The target was a transcription elongation factor from unclassified Candidatus Bathyarchaeota, possibly a single domain of it.

Target sequence: MGRKRQKVVKIIKKKLPDQYLCPNCGMNTVGIVLHPNEGLARIICSNCSLKQQFPVPENTGPVDAYCIFVDKYYGAQEPPKQ

Starting antibody Fv, numbered sequentially along each chain: VH: EVKLLESGPGLVQPSQTLSLTCTVSGFSLTSYDVSWVRQPPGKGLEWIAAIDIFGNTFYNSALKSRLSINRDTSKSQVFLKMNSLQTEDTAIYFCTRGEPPSDFAYWGPGTMVTVSS VL: DIQMTQSPPSLSASLGDKVTITCQASQDIFEQVAWYQQKPGKAPRQLIRYTSKLDLGTPSRFSGSGSGRDFSFSISNVASEDIASYYCLQEYMGDTFGAGTKLEIK

Co-folded model of the target and the binder:
């Protein structure tokens, strides 16, 4: 008699946030968190604890926020504060 | 209403393991970061650990080898363990919640931990 | 790790004075500085975030400025309720508090 009552429970996959390259430590451990009510993006590296927060335009996506962060990290001109 | 409440043993002996619990209410641990900050009597503030909304953990590098932070999101609890206690670990231990852009926006009242023989 | 060098460790002021506290970071931390007030026996309270942005309920006589590595916090028109310790905090990589400044009123 083979198996009985063995049930494969399907796990509903959560959508994981994209992980980006950290310019500080070189690991693919940067997450992007958007706070649209505050008009902010928050960058968090889970490997080196790098965190940065900055204003973003309305409807800024995670990739756009990451590009702003990279430009800012390497000394590119920041967007206007207003 | 956002509340954080620390609980711990009060008095512990050197070389033992500290176990602290932060019980939170008014928010979900999947929506806000929670951190631990301590303050030795008469001295300044020291961040020691954090856990983010995804469960990633962050530690003060000077203490990292002795620390572990975990959570149980269904119980609204965050746990801190610190091994190999020394008298220098005597402090008030605060549990805090972030509120972007701030890492330490809401604070519990703190719990005193005394490490003494 | 980022160090925050806060000065002075203590200061004594008269009512109505302007006082200034400084913090210097060991590396560029951009604008990722907050300032905290702690009254005796209480948990700290955030006054200023993102270098210069006042939190809700922070009196306008408090101010912050700086960028890069050098940051300042000022209290104009010091009042008796300002007796407290003040801490800078860098939030750029981990979290590092300055050593604190104890303000006393003469």
């Amino acid at each position: 008699m083979g198996r009985k009552r063995q049930k494969v429970v399907k796990i509903i996959k959560k959508k994981l946030p994209d992980q980006y390259l950290c310019p500080n430590c070189g690991m693919n451990t940067v997450g992007i968190v958007l706070h649209p009510n505050e008009g902010l993006a928050r960058i968090i590296c889970s490997n080196c604890s790098l965190k940065q927060q900055f204003p973003v335009p309305e409807n800024t996506g995670p990739v756009d926020a990451y590009c702003i962060f990279v430009d800012k990290y390497y000394g590119a001109q920041e967007p206007p504060k207003q | 209403e956002v509340k954080l409440l620390e609980s711990g043993p009060g008095l512990v002996q050197p070389s033992q393991t500290l176990s602290l619990t932060c019980t939170v209410s008014g928010f979900s641990l999947t929506s806000y970061d929670v951190s631990w900050v301590r303050q030795p009597p008469g001295k300044g503030l020291e961040w020691i650990a954090a856990i983010d909304i995804f469960g990633n953990t962050f530690y003060n590098s000077a203490l990292k080898s002795r620390l572990s932070i975990n959570r149980d999101t269904s119980k609204s609890q965050v746990f801190l363990k610190m091994n190999s206690l020394q008298t220098e670990d005597t402090a008030i231990y605060f549990c805090t919640r972030g509120e972007p852009p701030s890492d330490f926006a809401y604070w519990g009242p703190g719990t005193m931990v005394t490490v003494s023989s | 790790d980022i160090q925050m060098t806060q000065s002075p460790p203590s200061l004594s002021a008269s009512l109505g004075d302007k006082v200034t506290i400084t913090c210097q970071a060991s590396q560029d931390i951009f604008e990722q500085v907050a300032w905290y007030q702690q009254k005796p026996g209480k948990a700290p309270r955030q006054l200023i975030r993102y270098t210069s942005k006042l939190d809700l309920g922070t009196p306008s006589r408090f101010s912050g400025s700086g960028s890069g590595r050098d940051f300042s916090f000022s209290i104009s028109n010091v009042a008796s309720e300002d007796i407290a310790s003040y801490y800078c905090l860098q939030e750029y990589m981990g979290d590092t508090f300055g050593a604190g400044t104890k303000l006393e009123i003469k």

All structures and outcomes described here were computed, and none was measured experimentally.

## Trial 1: P100I + G94S

With heavy-chain P100I + light-chain G94S, binding was expected to increase relative to the starting design. In CDR-H3, P100 had rested against target H35, and the larger isoleucine reached R42 as well. In CDR-L3, G94 had only grazed target S49 and K51, whereas S94 hydrogen-bonded to both through its backbone. Elsewhere, light-chain F30 gained contact with target A76, and heavy-chain P101 left L40. Both mutations were kept, making this variant the current lead.

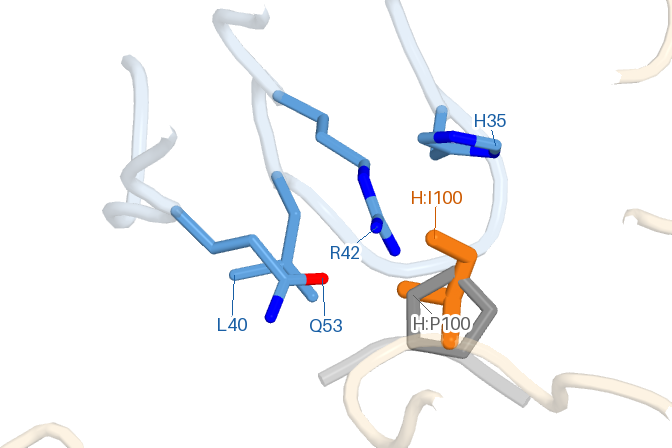
Heavy-chain P100I is shown near target H35, L40, R42 and Q53, with the old side chain gray, the new one orange and target residues blue. Only one of the repeated predictions is pictured each time, with dashes for its possible hydrogen bonds; the text goes by what most predictions agree on, which may be fewer bonds.

## Trial 2: F54S + E91F

Heavy-chain F54S + light-chain E91F was compared with the current lead, and its predicted binding was worse. Serine in CDR-H2 could not maintain the contact F54 had made with target V33, and heavy-chain I100 lost R42, although heavy-chain I53 moved against V33. Light-chain F91, like the glutamate, only brushed target K51. Losing either the ring or an acid near that lysine could have mattered. Neither mutation was kept.

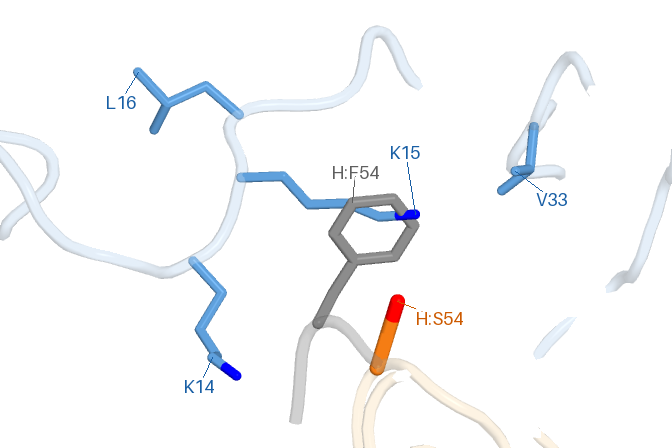
Heavy-chain F54S is shown with target K14, K15, L16 and V33.

## Trial 3: I100K + E91Y

The verdict on heavy-chain I100K + light-chain E91Y was greatly reduced predicted binding. The complex could not be modelled reliably, so no new contacts could be read. Lysine introduced a positive charge where I100 had lain against target R42, while tyrosine removed a negative charge near K51. Both plausibly suited this basic surface poorly, and the pair was discarded.

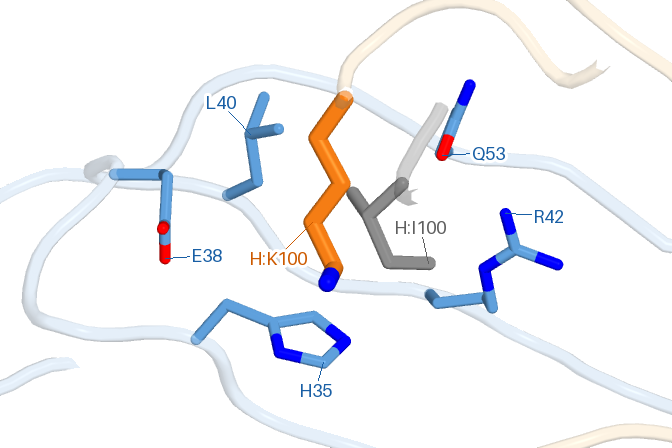
Heavy-chain I100K is shown with target H35, E38, L40, R42 and Q53.

## Trial 4: I100Q + P101N

Heavy-chain I100Q + P101N was expected to bind less well than the current lead. Q100 hydrogen-bonded to target H35 and E38 but gave up the packing on R42. N101 scarcely met target Q53, to which the P101 backbone had been hydrogen-bonded. Polar groups pay a price for shedding water, and the new bonds may not have repaid it. The lead was unchanged.

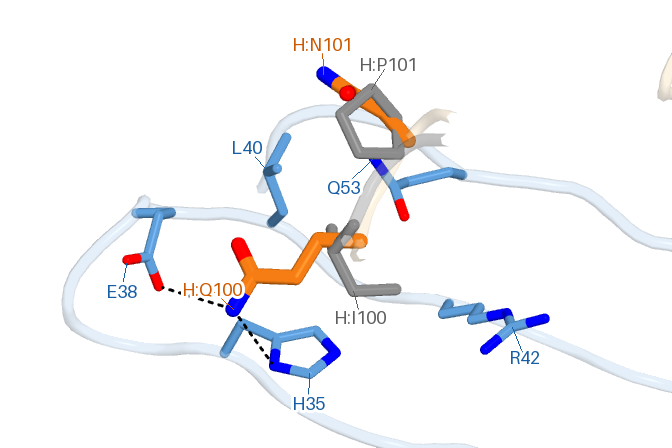
Heavy-chain I100Q + P101N is shown with target H35, E38, L40, R42 and Q53.

## Trial 5: F58R + P101V

Set against the current lead, heavy-chain F58R + P101V was predicted to bind far worse. No dependable binding arrangement emerged. In CDR-H2, F58 had covered target I44 and S46, and a flexible, charged arginine was probably a poor substitute for its flat nonpolar face. Valine might also have reshaped CDR-H3, so the blame could not be divided. Both were dropped.

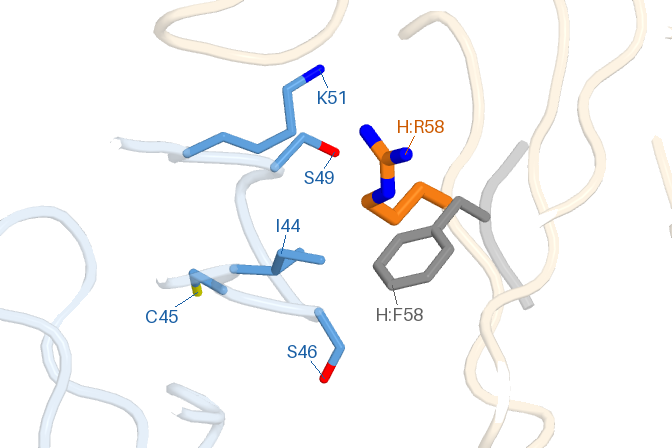
Heavy-chain F58R is shown with target I44, C45, S46, S49 and K51.

## Trial 6: I100N + S94Q

The prediction for heavy-chain I100N + light-chain S94Q was sharply reduced binding. The placement of the antibody became uncertain. Asparagine put a short polar group where isoleucine had packed against target H35 and R42. Glutamine added bulk where the S94 backbone approached S49 and K51, possibly crowding those hydrogen bonds. Neither was carried forward.

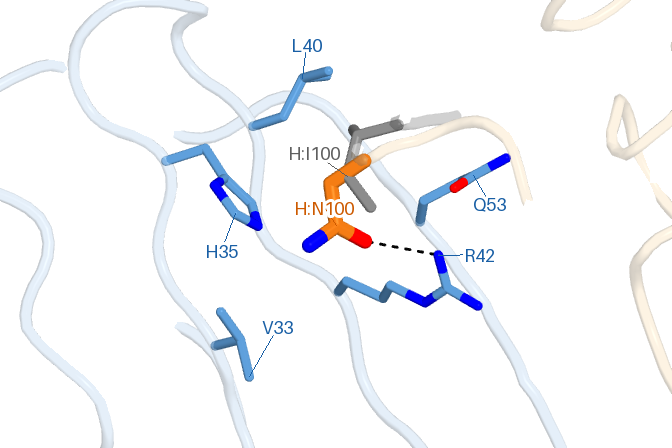
Heavy-chain I100N is shown with target V33, H35, L40, R42 and Q53.

## Trial 7: F54L + Y92Q

With heavy-chain F54L + light-chain Y92Q, binding was expected to stay about level with the current lead. L54 lost the contact with target V33. In CDR-L3, Q92 preserved the tyrosine's packing on target L50 and its backbone pairing with K51, and replaced packing on Q52 with a hydrogen bond. Light-chain F30 also gained the helical target residues K72 and Y73, and light-chain E31 formed a salt bridge with K72. Gains may have offset losses, and the lead remained in place.

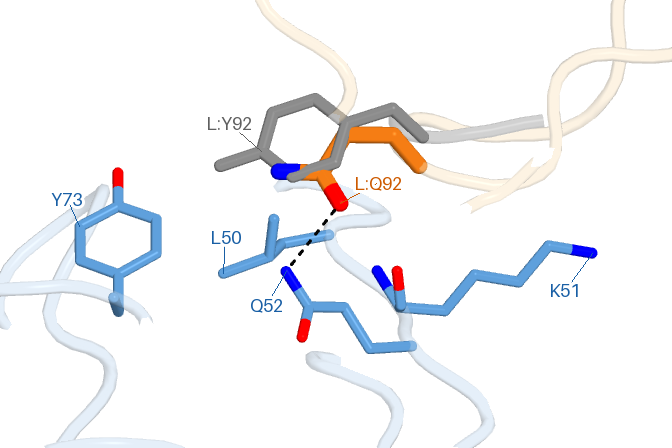
Light-chain Y92Q is shown with target L50, K51, Q52 and Y73.

## Trial 8: Y92L

Light-chain Y92L was assessed against the current lead, and its modelled binding was judged worse. It yielded no trustworthy complex. Tyrosine had spanned target L50 and Q52, and glutamine had reached both in the previous trial. The position therefore seemed to favor a long side chain with a polar end over a branched, purely nonpolar one. Y92 was retained.

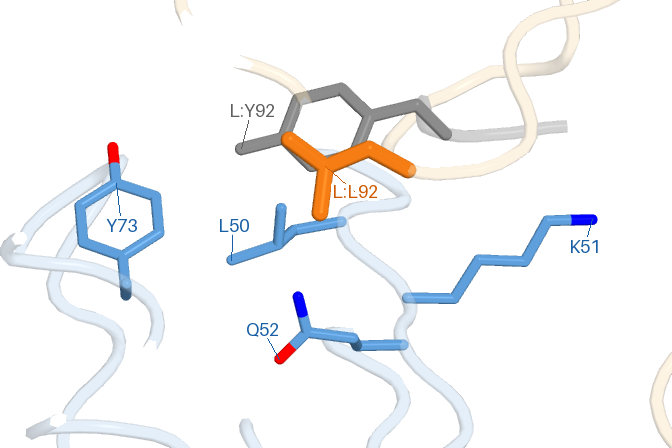
Light-chain Y92L is shown with target L50, K51, Q52 and Y73.

## Trial 9: F58T + I100T

The computed verdict on heavy-chain F58T + I100T was much weaker binding. The interface could not be placed with confidence. Small, polar threonines replaced the side chains that had covered target I44 and S46 on one side and H35 and R42 on the other. The loss of nonpolar surface was a likely cause, and the variant was set aside.

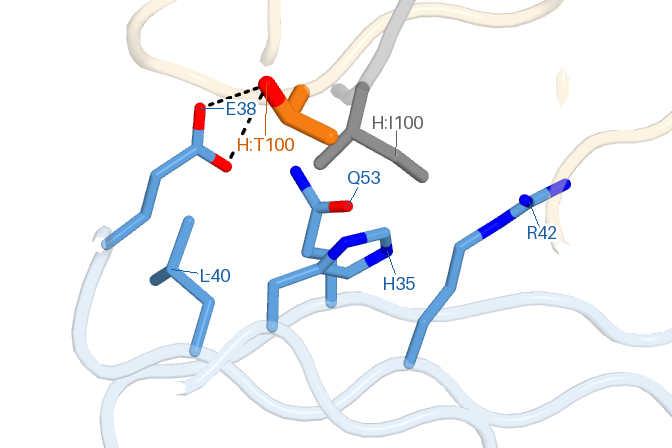
Heavy-chain I100T is shown with target H35, E38, L40, R42 and Q53.

## Trial 10: E91P + Y92L

With light-chain E91P + Y92L, binding was expected to fall far below that of the current lead. Again there was no reliable structure. Y92L alone had caused a smaller decline, so proline appeared to add to the damage. It removed an acid near target K51 and may have distorted the backbone beside position 92, which had paired with that residue. Neither mutation was adopted.

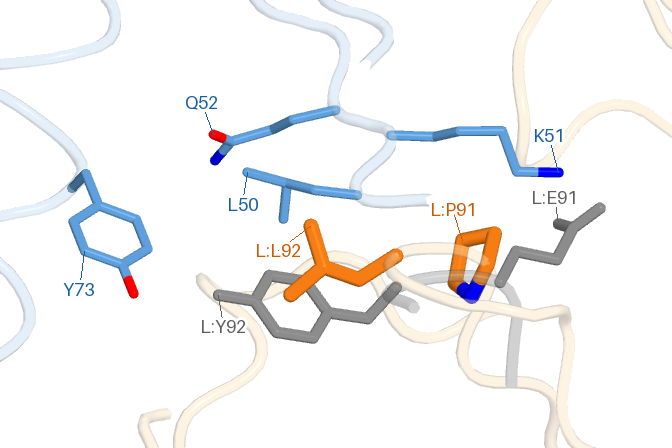
Light-chain E91P + Y92L is shown with target L50, K51, Q52 and Y73.

## Trial 11: I100P

Heavy-chain I100P was compared with the current lead, and its predicted binding was about equivalent. The restored proline kept target H35 and lost R42, apparently at little cost. Because this variant differed from the starting design only by light-chain G94S, it pointed to the serine as the main source of the first trial's gain. The lead kept I100.

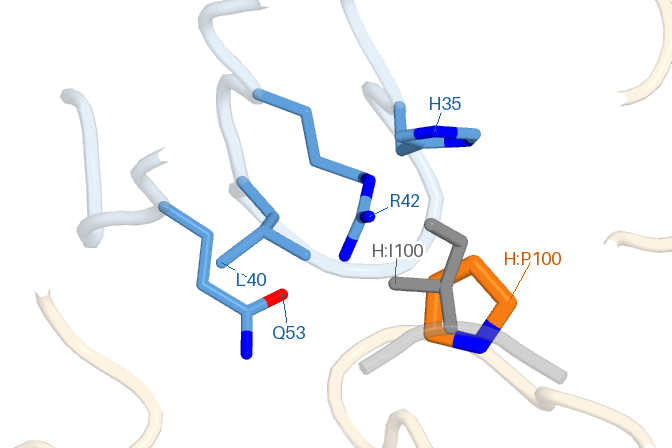
Heavy-chain I100P is shown with target H35, L40, R42 and Q53.

## Trial 12: P101L

The verdict on heavy-chain P101L was improved predicted binding. The antibody shifted on the target. The P101 backbone had bonded to target Q53, whereas L101 bonded through its backbone to K51 and packed against that residue. Heavy-chain E99 gained a salt bridge with target R42, and I100 moved from H35 to I44, while heavy-chain F54 lost V33 and D103 lost its salt bridge with K51. Leucine probably helped by freeing the backbone and adding nonpolar surface. This variant became the current lead.

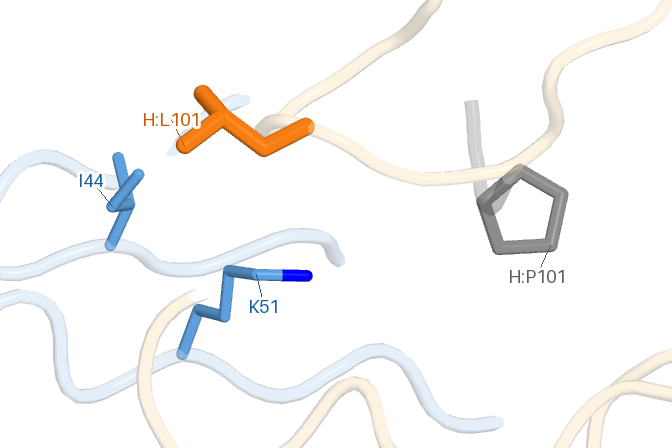
Heavy-chain P101L is shown with target I44 and K51, with the old binder laid onto the new pose.

## Trial 13: L101S + S94G

With heavy-chain L101S + light-chain S94G, binding was expected to decrease relative to the current lead. S101 kept the backbone bond to target K51 but traded leucine's packing for a side-chain hydrogen bond. G94 still paired with target S49, yet both it and light-chain E91 lost their backbone bonds to K51. Lost packing and a looser CDR-L3 could each have contributed, so L101 and S94 stayed.

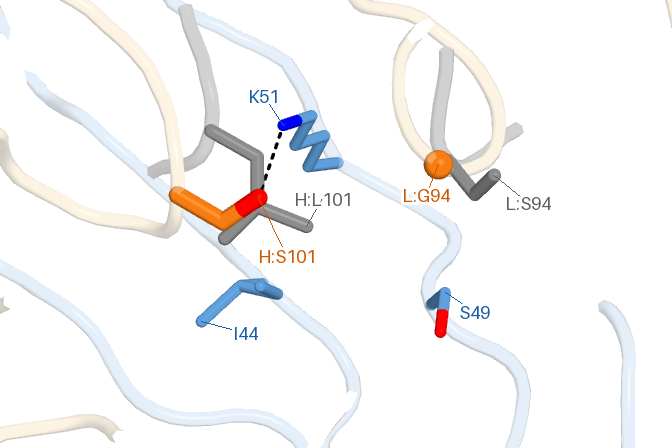
Heavy-chain L101S + light-chain S94G is shown with target I44, S49 and K51.

## Trial 14: F58G

Measured only in prediction against the current lead, heavy-chain F58G bound far worse. No credible complex was obtained. Glycine removed the entire side chain that had covered target I44, S46 and S49. This single mutation suggested that the ring was an anchor, consistent with the declines in the variants carrying arginine or threonine here. F58 was retained.

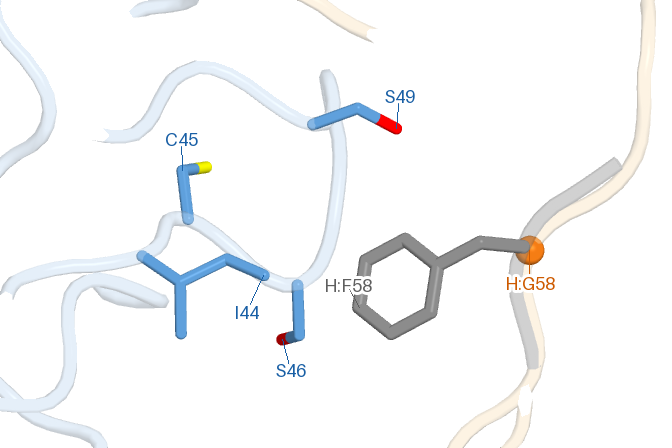
Heavy-chain F58G is shown with target I44, C45, S46 and S49, with the variant laid onto the earlier design's pose.

## Trial 15: M93L

The verdict on light-chain M93L was stronger predicted binding. Both methionine and leucine packed against target L50 from CDR-L3, so the contacts did not explain the gain. Leucine has fewer rotatable bonds and may have lost less freedom on binding. The mutation joined the current lead.

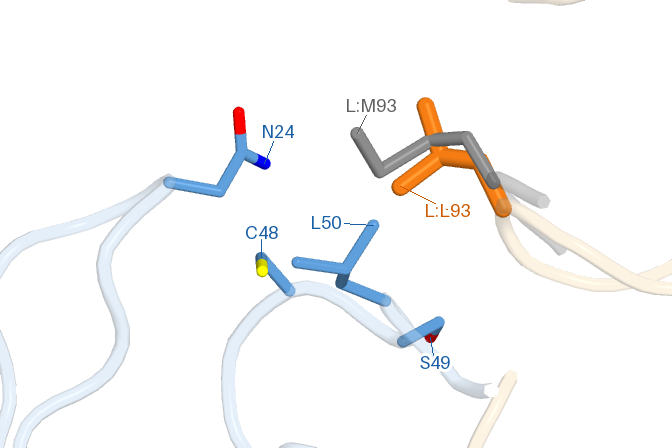
Light-chain M93L is shown with target N24, C48, S49 and L50.

## Trial 16: S31D + I100P

With heavy-chain S31D + I100P, binding was expected to increase relative to the current lead. The antibody shifted again. In CDR-H1, S31 had skimmed target K13, and D31 made no lasting contact. I100 had packed on target R42 and I44 and bonded through its backbone to K51, whereas proline returned to H35. Heavy-chain D33 took over the R42 salt bridge from E99, which also lost a hydrogen bond to H35. Heavy-chain F54 regained target V33, and L101 reached L40. The added acid might have complemented the nearby lysines, or proline might have suited the loop better beside L101, but the effects were not separated. Both mutations were kept.

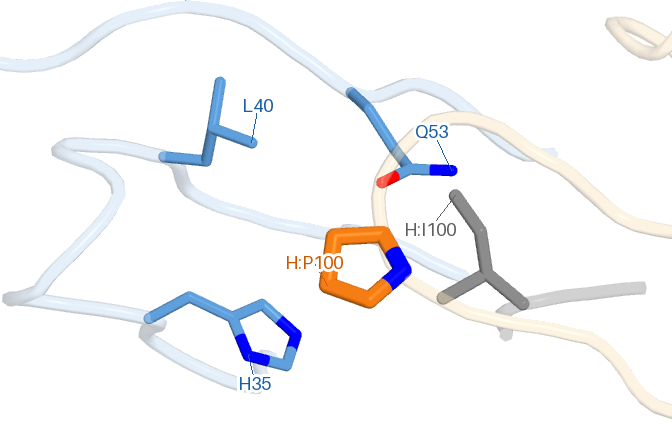
Heavy-chain I100P is shown with target H35, L40 and Q53, with the old binder laid onto the new pose.

## The final design

The best design overall carried heavy-chain S31D + P101L and light-chain M93L + G94S. It was predicted to bind far better than the starting design, with a confidently modelled interface.

Final sequence: VH: EVKLLESGPGLVQPSQTLSLTCTVSGFSLTDYDVSWVRQPPGKGLEWIAAIDIFGNTFYNSALKSRLSINRDTSKSQVFLKMNSLQTEDTAIYFCTRGEPLSDFAYWGPGTMVTVSS VL: DIQMTQSPPSLSASLGDKVTITCQASQDIFEQVAWYQQKPGKAPRQLIRYTSKLDLGTPSRFSGSGSGRDFSFSISNVASEDIASYYCLQEYLSDTFGAGTKLEIK

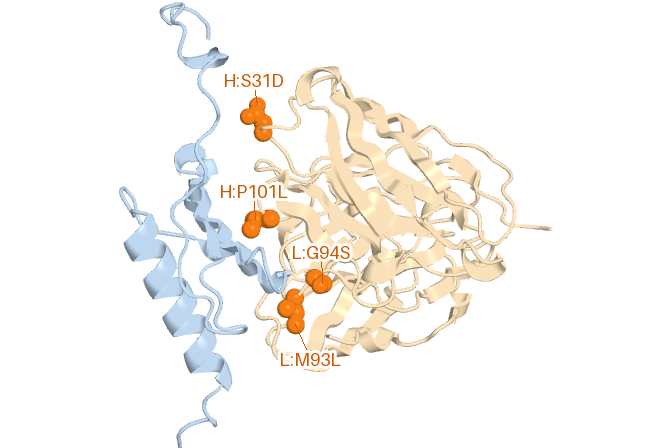
The final complex is shown with the target pale blue, the binder pale orange and side chains that differ from the start as orange spheres.

## What the target favored

The predictions favored close backbone pairing between CDR-L3 and the target strand around S49 to K51. That meant a small serine at light-chain 94, leucine at 93 against target L50, and a long, polar-tipped residue such as tyrosine at 92. Light-chain Q32 and Y50 added hydrogen bonds to the same strand's backbone, while F30 reached the target helix.

On the heavy chain, the predictions favored the F58 ring over target I44, S46 and S49, leucine at 101 against L40 and Q53, and proline or isoleucine at 100. F54 covered target K14, L16, P17 and V33, though its importance was less certain. Acids met the target's basic residues, with heavy-chain D33 at R42 and both heavy-chain D103 and light-chain D95 at K51, although these were never mutated.

The predictions argued most directly against removing the heavy-chain F58 ring or placing leucine at light-chain 92. Polar or positive residues at heavy-chain 100 and 101, and replacements of light-chain E91 or S94, also accompanied weaker predicted binding, but only in paired mutations. Extra side-chain hydrogen bonds did not appear to be enough to make up for lost packing and backbone bonds in CDR-H3.